# Fitting a minibinder to YbaB

The surface covered by this binder was largely helical, with nonpolar side chains lying among charged ones. It belonged to the DNA-binding protein YbaB from Kribbella, and the binder was a helical protein of 86 residues.

Target sequence: MRNPGTAGTGRLADIEKLEREIRQAQQAIDETTGTAESAANLIQATVTGRGRLTKLVLDERVYDELAPEALAEEIVRAVDAARERAEQSALDTWAAALPTAPVPDGNDPEFGPLLAEMRRMRAAGDAGQRR

Starting binder: SQEEVVEAMDAYLEKNREKIVDVLKDEFGVDVSSPEKYEELKNMVKEELRKEGIDFDVSEYGPKDLAILIAILAGRLLYKVIQELN

Here is the predicted structure of the unmutated complex.
Amino acid sequence: MRNPGTAGTGRLADIEKLEREIRQAQQAIDETTGTAESAANLIQATVTGRGRLTKLVLDERVYDELAPEALAEEIVRAVDAARERAEQSALDTWAAALPTAPVPDGNDPEFGPLLAEMRRMRAAGDAGQRR
Amino acid sequence: SQEEVVEAMDAYLEKNREKIVDVLKDEFGVDVSSPEKYEELKNMVKEELRKEGIDFDVSEYGPKDLAILIAILAGRLLYKVIQELN
């Protein structure tokens, strides 16, 4: 069935554009990675921008040099460090892809986009209201 | 479906109720802190969402992508709706 068409084509186009931009940013974030090492580079981890561990490399020497508990701790350390690097790359990617200010007040990633958008619309409305 | 988008919007507005009330009061001069006024605000946003013809397949988005999209839509709809409240 065909789309019934809406008189507000500009508004629908804006939403579809926003949808595409968010999808493109999230896809680009999926392609970013962070890599970090621990245990004097015997352990290397790679994490995606979404936080998924995709690669873990263990040098053979870790089995001789680390007890199991210490090995687990060092793996977690490498993964955490890799995640931090991937998150920084993802933040940079979002800032470049989104039309709003890159850092809203307050460190709330779920609420921040609402606030940034309301402020953007207020600024745009002020510029357009010269009557 | 549009109903799924409306449900996601309702959940978002309720989850962020305190922050939205604070921002509207502090930065936009609108006081919807009473439960009755906040419920009315939510209904106005959901009705505006329907009027705009916003209808996409929610299941095509991961939870994080959906949350961001809903948050931005909420900001746009809230801004439009509060112009009517004065």

All structures and binding effects described here were computed, and none was measured. In each trial, a script made substitutions in the parent sequence, meaning the best design so far. Substituted residues always belong to the binder, and the partners they touch belong to the target.

## Trial 1: E27Q/F28I

We began on the binder's first helix, where E27 formed salt bridges with target R119 and R122, and F28 rested against M118 and R122. E27Q/F28I was predicted to impair binding. Glutamine kept a backbone hydrogen bond to R122 but neither bridge, and isoleucine scarcely reached M118. Lost charge pairing and lost packing could both have mattered.

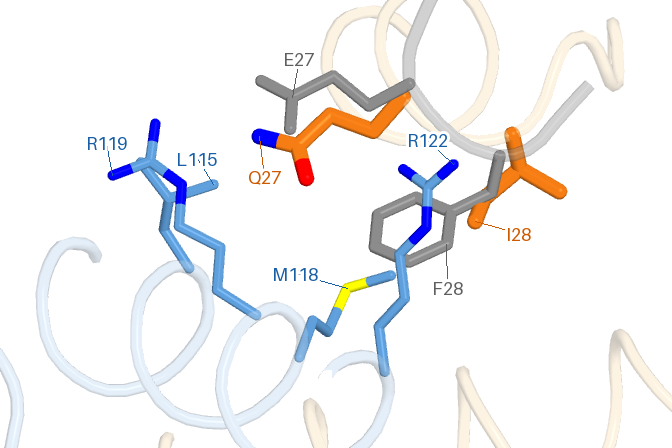
E27Q/F28I near target M118, R119 and R122, with old side chains gray, new ones orange and target residues blue. Only one of the repeated predictions is pictured each time, with dashes for its possible hydrogen bonds; the text counts only contacts that most of the models share.

## Trial 2: Y61F/D65F/A67S/L73I

Loop residue Y61 hydrogen-bonded to target E19. On the third helix, D65 hydrogen-bonded to Q26, L73 touched I15, and A67 had no lasting partner. The four substitutions were predicted to improve binding, giving a new parent sequence.

The binder shifted. F61 now lay against target A25, Q26 and I29, while F65 settled among A25, I29, E87, A90, L91 and W94. S67 met E110, and I73 grazed L18. Covering a largely nonpolar patch with aromatic rings probably helped, although no substitution was tested alone.

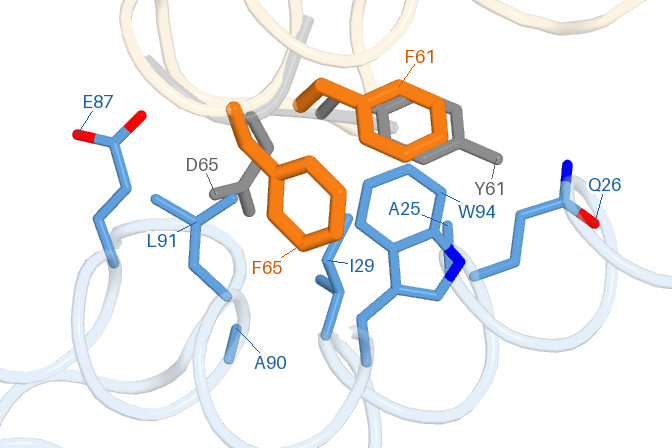
D65F and Y61F near target A25, I29 and W94, with the old binder superimposed on the new pose.

## Trial 3: K15F/F65H

First-helix K15 formed a salt bridge with target E110, and F65 occupied its patch around I29 and W94. This pair of substitutions was predicted to be deleterious. F15 touched E110 without pairing with its charge, and H65 lost A25, I29 and A90. The smaller, more polar histidine may have covered that patch less well.

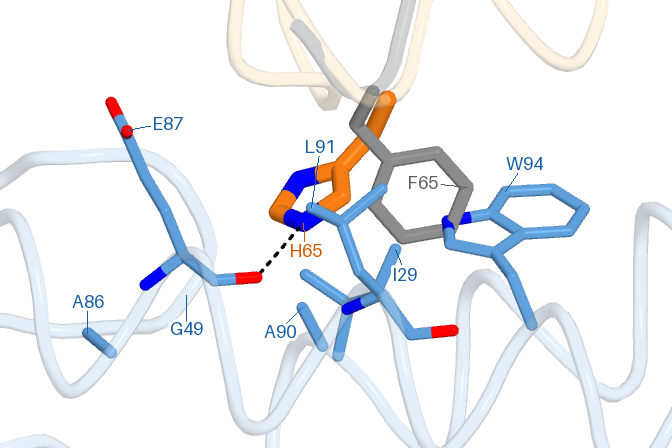
F65H among target I29, E87, L91 and W94.

## Trial 4: K19F/P63F/A71L/L78F

First-helix K19 paired with target D108 and leaned on F111. Along the third helix, P63 grazed E87, A71 touched L114, and L78 touched L114 and M118. The combination was predicted to impair binding severely. No reliable bound arrangement emerged, so contacts could not explain the loss.

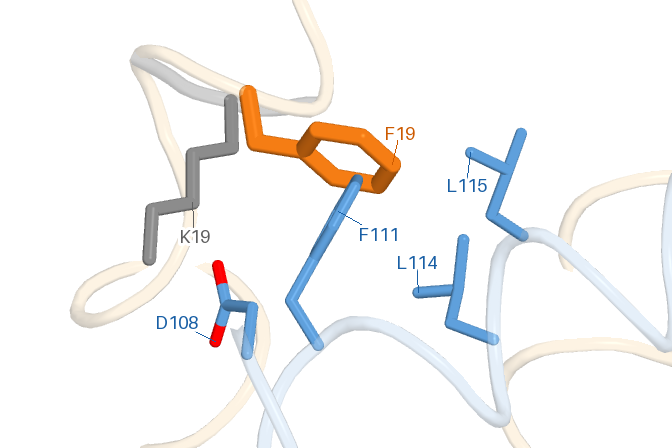
K19F near target D108 and F111, with the variant superimposed on the earlier pose.

## Trial 5: K64P/I68V

On the third helix, K64 hydrogen-bonded to target Q88 and, through a backbone bond, to E87, while I68 lay against L91 and P113. The predicted effect of K64P/I68V was deleterious. Valine still reached P113 and met W94, but proline held no stable contact. Proline lacks both lysine's reach and a backbone amide hydrogen, which made it the likelier cause.

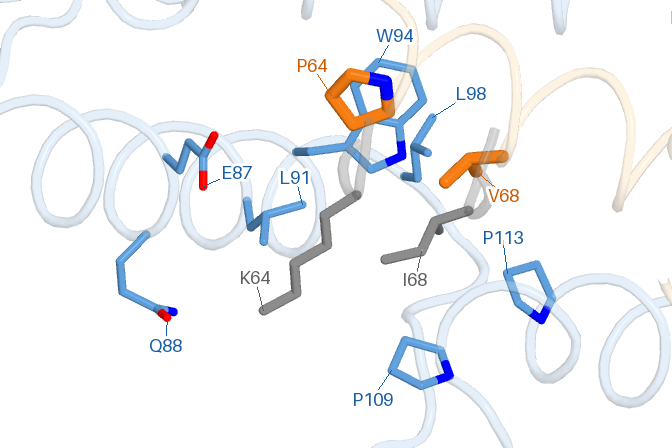
K64P/I68V beside target E87, Q88, W94 and P113.

## Trial 6: A71T/L78A

Binder A71 and L78 both touched target L114, and L78 also reached M118. A71T/L78A was predicted to be neutral and was not kept. Threonine met P113 and hydrogen-bonded to the backbone of E110, while alanine retained only M118. Gains and losses may have cancelled.

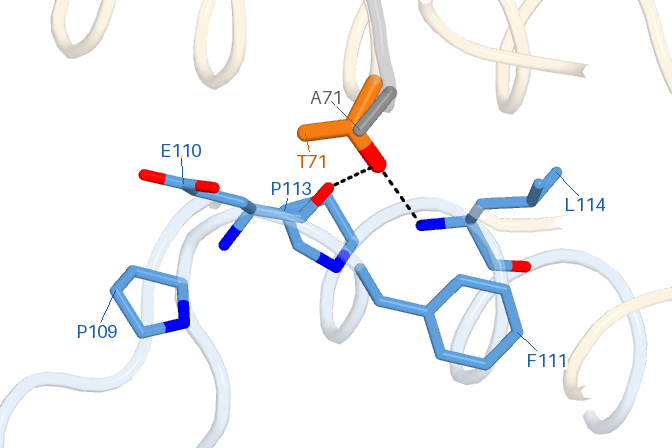
A71T near target E110, P113 and L114.

## Trial 7: N16L/K19A/I73A

First-helix N16 and K19 both leaned on target F111, K19 also paired with D108, and I73 just brushed L18. Together, these substitutions were predicted to be strongly deleterious. The binder could not be placed with confidence, leaving the cause unresolved.

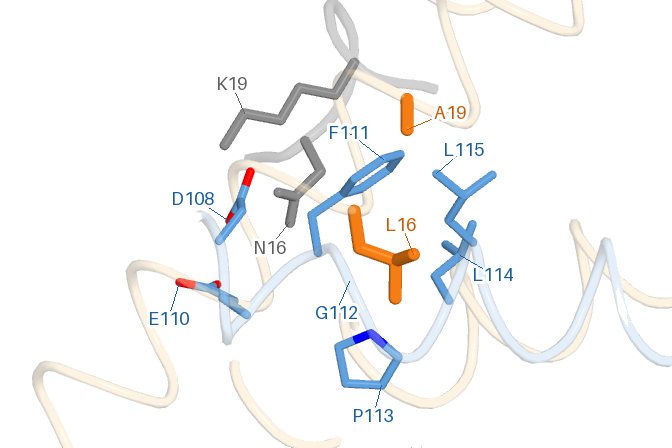
N16L and K19A near target D108, E110 and F111, with the variant overlaid on the earlier pose.

## Trial 8: E27H/F28L

We returned to E27, with its salt bridges to target R119 and R122, and F28, which lay against M118 and R122. E27H/F28L was predicted to impair binding greatly. There was no trustworthy complex to inspect, but as in trial 1, an acid and an aromatic ring had both been replaced, suggesting that at least one mattered.

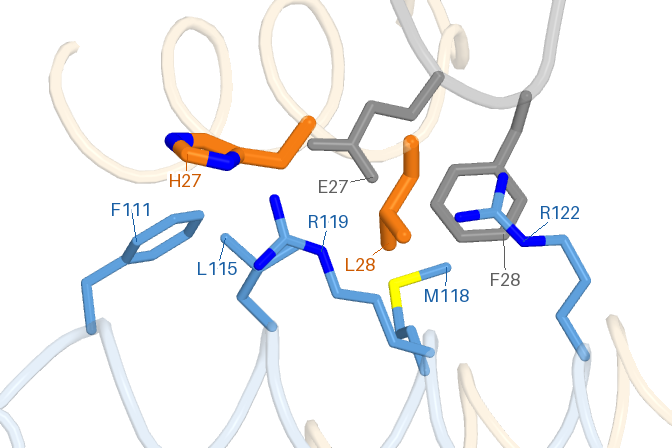
E27H/F28L near target M118, R119 and R122, with the variant overlaid on the earlier pose.

## Trial 9: F56Y/P63S

Loop residue F56 rested on target I22, and P63 lightly touched E87. The substitutions were predicted to be deleterious. Tyrosine kept I22, but serine had no lasting partner, and binder K64 and F65 lost their backbone hydrogen bonds to target E87. Perhaps the rigid proline had held its neighbours in position.

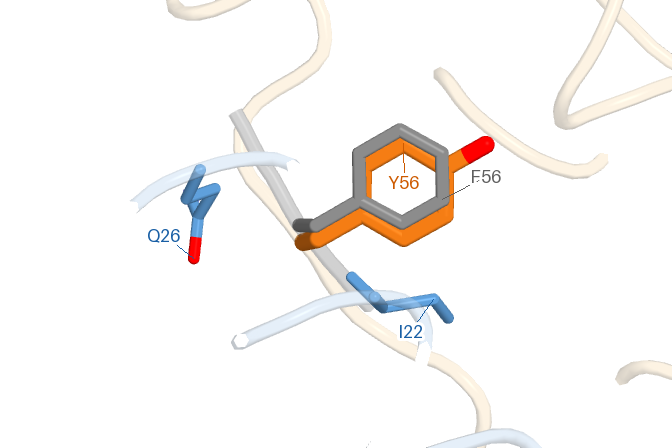
F56Y beside target I22 and Q26.

## Trial 10: I68V/A71G

Binder I68 contacted target L91 and P113, and A71 contacted L114. Trimming both was predicted to be beneficial, and this variant became the parent sequence. Valine kept the same partners, glycine skimmed P113 and L114, and binder N16 gained a hydrogen bond to target E110. Less bulk may have let the helix sit more comfortably. Since I68V also appeared in trial 5, suspicion there fell further on K64P.

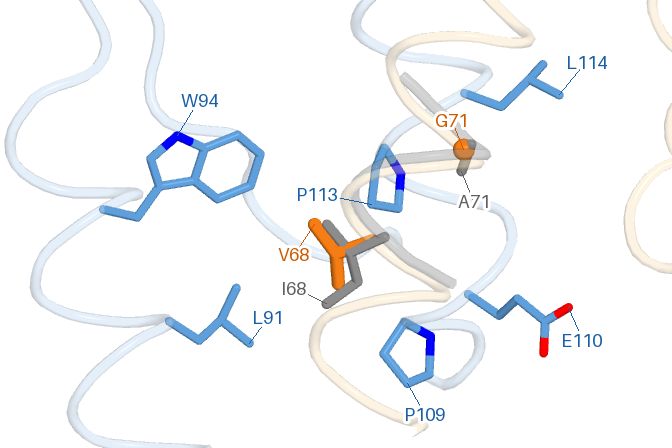
I68V/A71G facing target L91, P113 and L114.

## Trial 11: K19M/F65Y

Binder K19 still bridged to target D108, and F65 sat in the patch running from A25 to W94. K19M/F65Y was predicted to impair binding. Methionine touched only F111, and tyrosine retained just I29 and W94. The added hydroxyl may have fitted poorly in nonpolar surroundings, though its effect was not isolated.

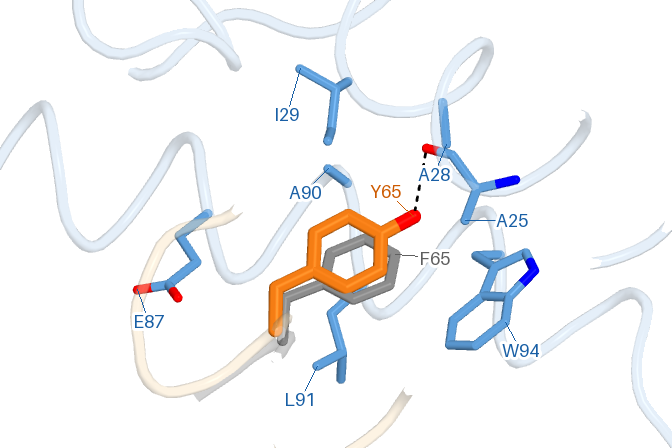
F65Y among target A25, I29, L91 and W94.

## Trial 12: K46I/K64F/R76K/L78I

Second-helix K46 had no regular partner. On the third helix, K64 engaged target E87, Q88 and L91, R76 bridged to E21 and E117, and L78 touched L114 and M118. The prediction for this set was deleterious.

I46 remained out of contact, F64 moved to P104 and P109, K76 bridged to D14 and E117, and I78 lost L114. Losing the hydrogen bonds at binder position 64 echoed trial 5 and offered one plausible reason.

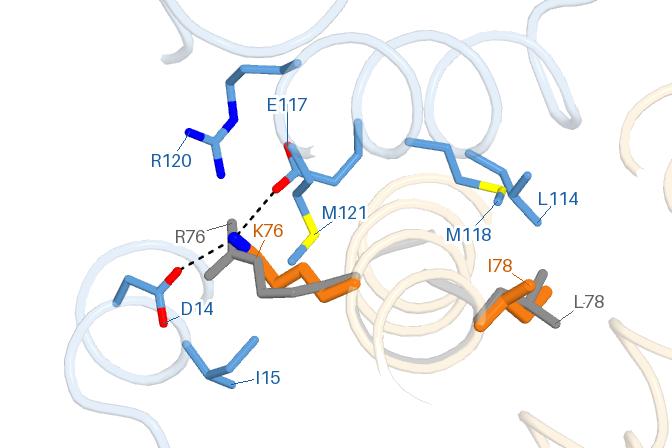
R76K and L78I near target D14, E117 and M118, with the old binder overlaid on the new pose.

## Trial 13: N16E/E27Y/F28L/L78K

Binder N16 hydrogen-bonded to target E110, E27 paired with R119 and R122, and F28 and L78 both touched M118. These replacements were predicted to be highly deleterious. The binder moved: E16 met M121, Y27 bonded to the target backbone from P109 to F111, K78 paired with E110, and L28 lost steady contact. The new polar contacts apparently could not make up for the disrupted fit.

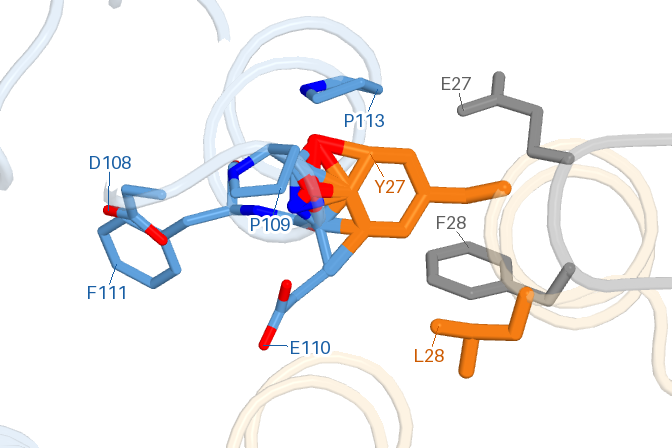
E27Y and F28L with target P109, E110 and F111, the old binder superimposed on the new pose.

## Trial 14: K19F/D57G

Binder K19 contacted target D108 and F111, whereas loop residue D57 had no stable partner. Binding was predicted to be essentially unchanged, and the parent sequence stayed. F19 kept F111 without the salt bridge to D108. That bridge therefore seemed dispensable, pointing toward the other substitutions in trials 4 and 11.

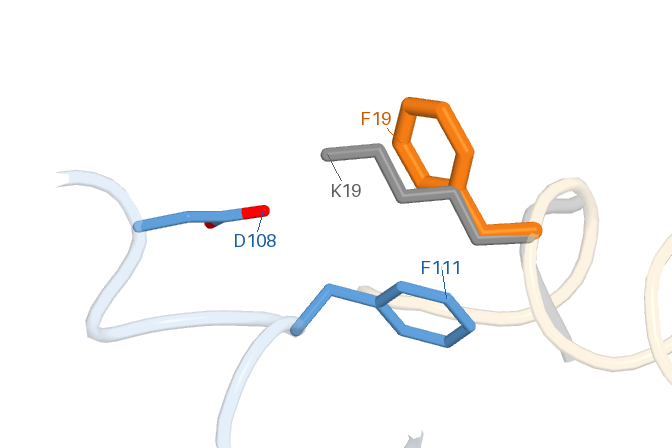
K19F beside target D108 and F111.

## Trial 15: V68T/R76K

Binder V68 lay against target L91 and P113, and R76 paired with E21 and E117. V68T/R76K was predicted to be neutral and was not carried forward. All those contacts survived, probably because threonine resembles valine in shape and lysine preserves the positive charge.

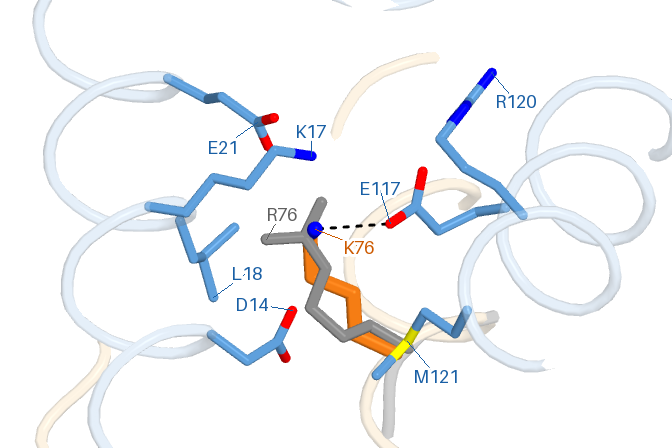
R76K among target L18, E21, E117 and M121.

## Trial 16: I72L/K80L

On the third helix, I72 touched target W94 and E117, and K80 lay against R11. The two leucines were predicted to improve binding and entered the parent sequence. L72 added E21, L80 added M121, and binder E48 gained a salt bridge to target R11. Broader packing may have helped, as may removing a positive charge beside an arginine.

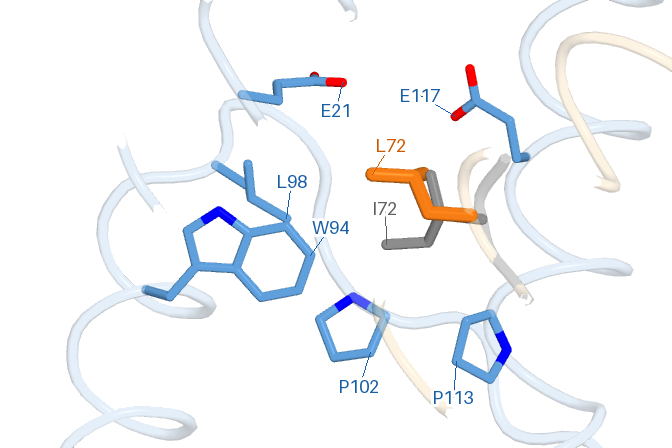
I72L near target E21, W94 and E117.

## Trial 17: F28Y/F65D

Binder F28 rested on target M118 and R122, while F65 covered the patch around I29, L91 and W94. A large deleterious effect was predicted for F28Y/F65D. Tyrosine kept its partners and added a hydrogen bond to the M118 backbone. Aspartate, however, left the patch and merely grazed R50, and binder F56 and F61 lost packing too. The cost of burying a charge was the likely reason.

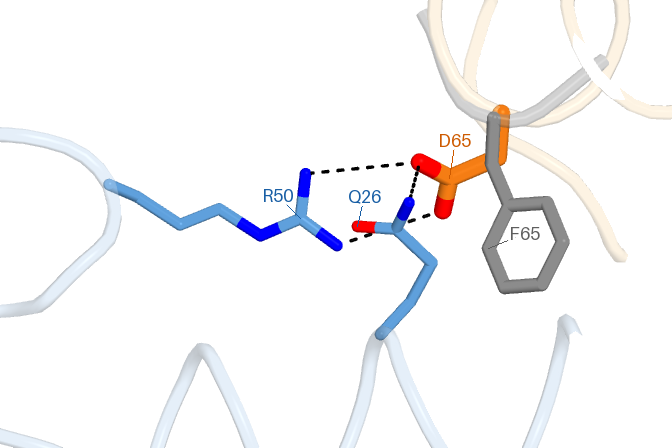
F65D with target Q26 and R50, the old binder overlaid on the new pose.

## Trial 18: Y12R/E18D/M44K

First-helix Y12 hydrogen-bonded to the backbone of target E110 and touched L114. Binder E18, on the same helix, and M44, on the second, had no persistent contacts. The trio was predicted to be beneficial and was kept. R12 formed a salt bridge with E110, while D18 and K44 remained without partners. Charge pairing was a plausible explanation, though indirect effects of the other two could not be excluded.

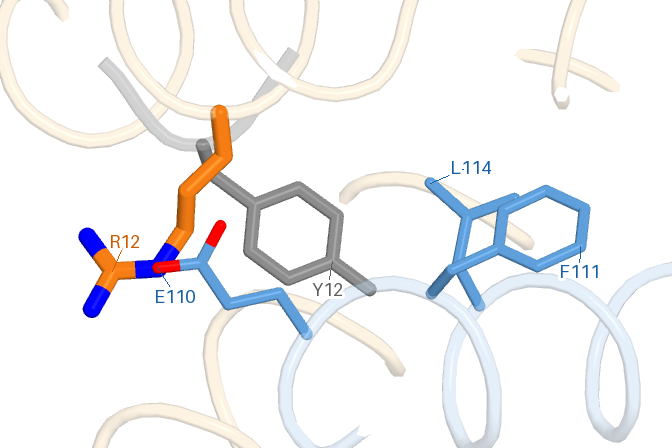
Y12R beside target E110, F111 and L114.

## The combined substitutions

The best design combined the substitutions of trials 2, 10, 16 and 18. Together they were predicted to improve binding greatly over the start, with a confidently modelled interface.

Final binder: SQEEVVEAMDARLEKNRDKIVDVLKDEFGVDVSSPEKYEELKNKVKEELRKEGIDFDVSEFGPKFLSVLIGLIAGRLLYLVIQELN

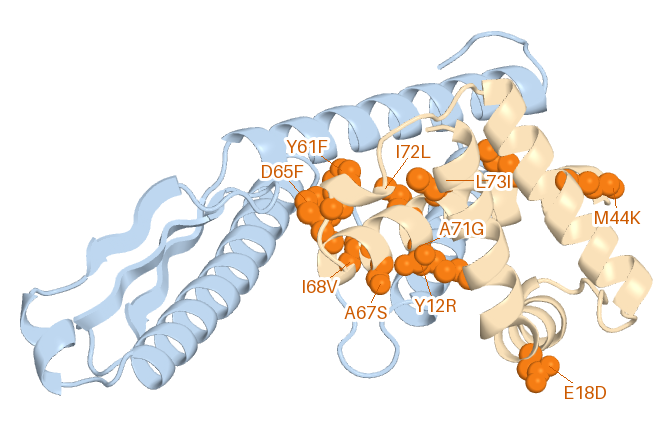
The final complex, with the target pale blue, the binder pale orange and side chains that differ from the start as orange spheres.

What, then, did this target want? The predictions favored phenylalanines at binder positions 61 and 65, over target A25 and I29, with F65 also reaching L91 and W94. They favored small side chains at binder positions 68 and 71 and leucines at 72 and 80. Toward the target's C-terminus, they favored keeping binder E27 against the arginines and F28 against M118.

Polar contacts completed the modelled interface: binder R12 and K15 paired with target E110, K64 bonded to E87 and Q88, and either arginine or lysine at binder position 76 met target E21 and E117.

Because substitutions always came in groups, each preference remained an inference. With that caution, the predictions favored avoiding polar or charged side chains at binder position 65, replacement of P63 or K64, and removal of E27 and F28 together.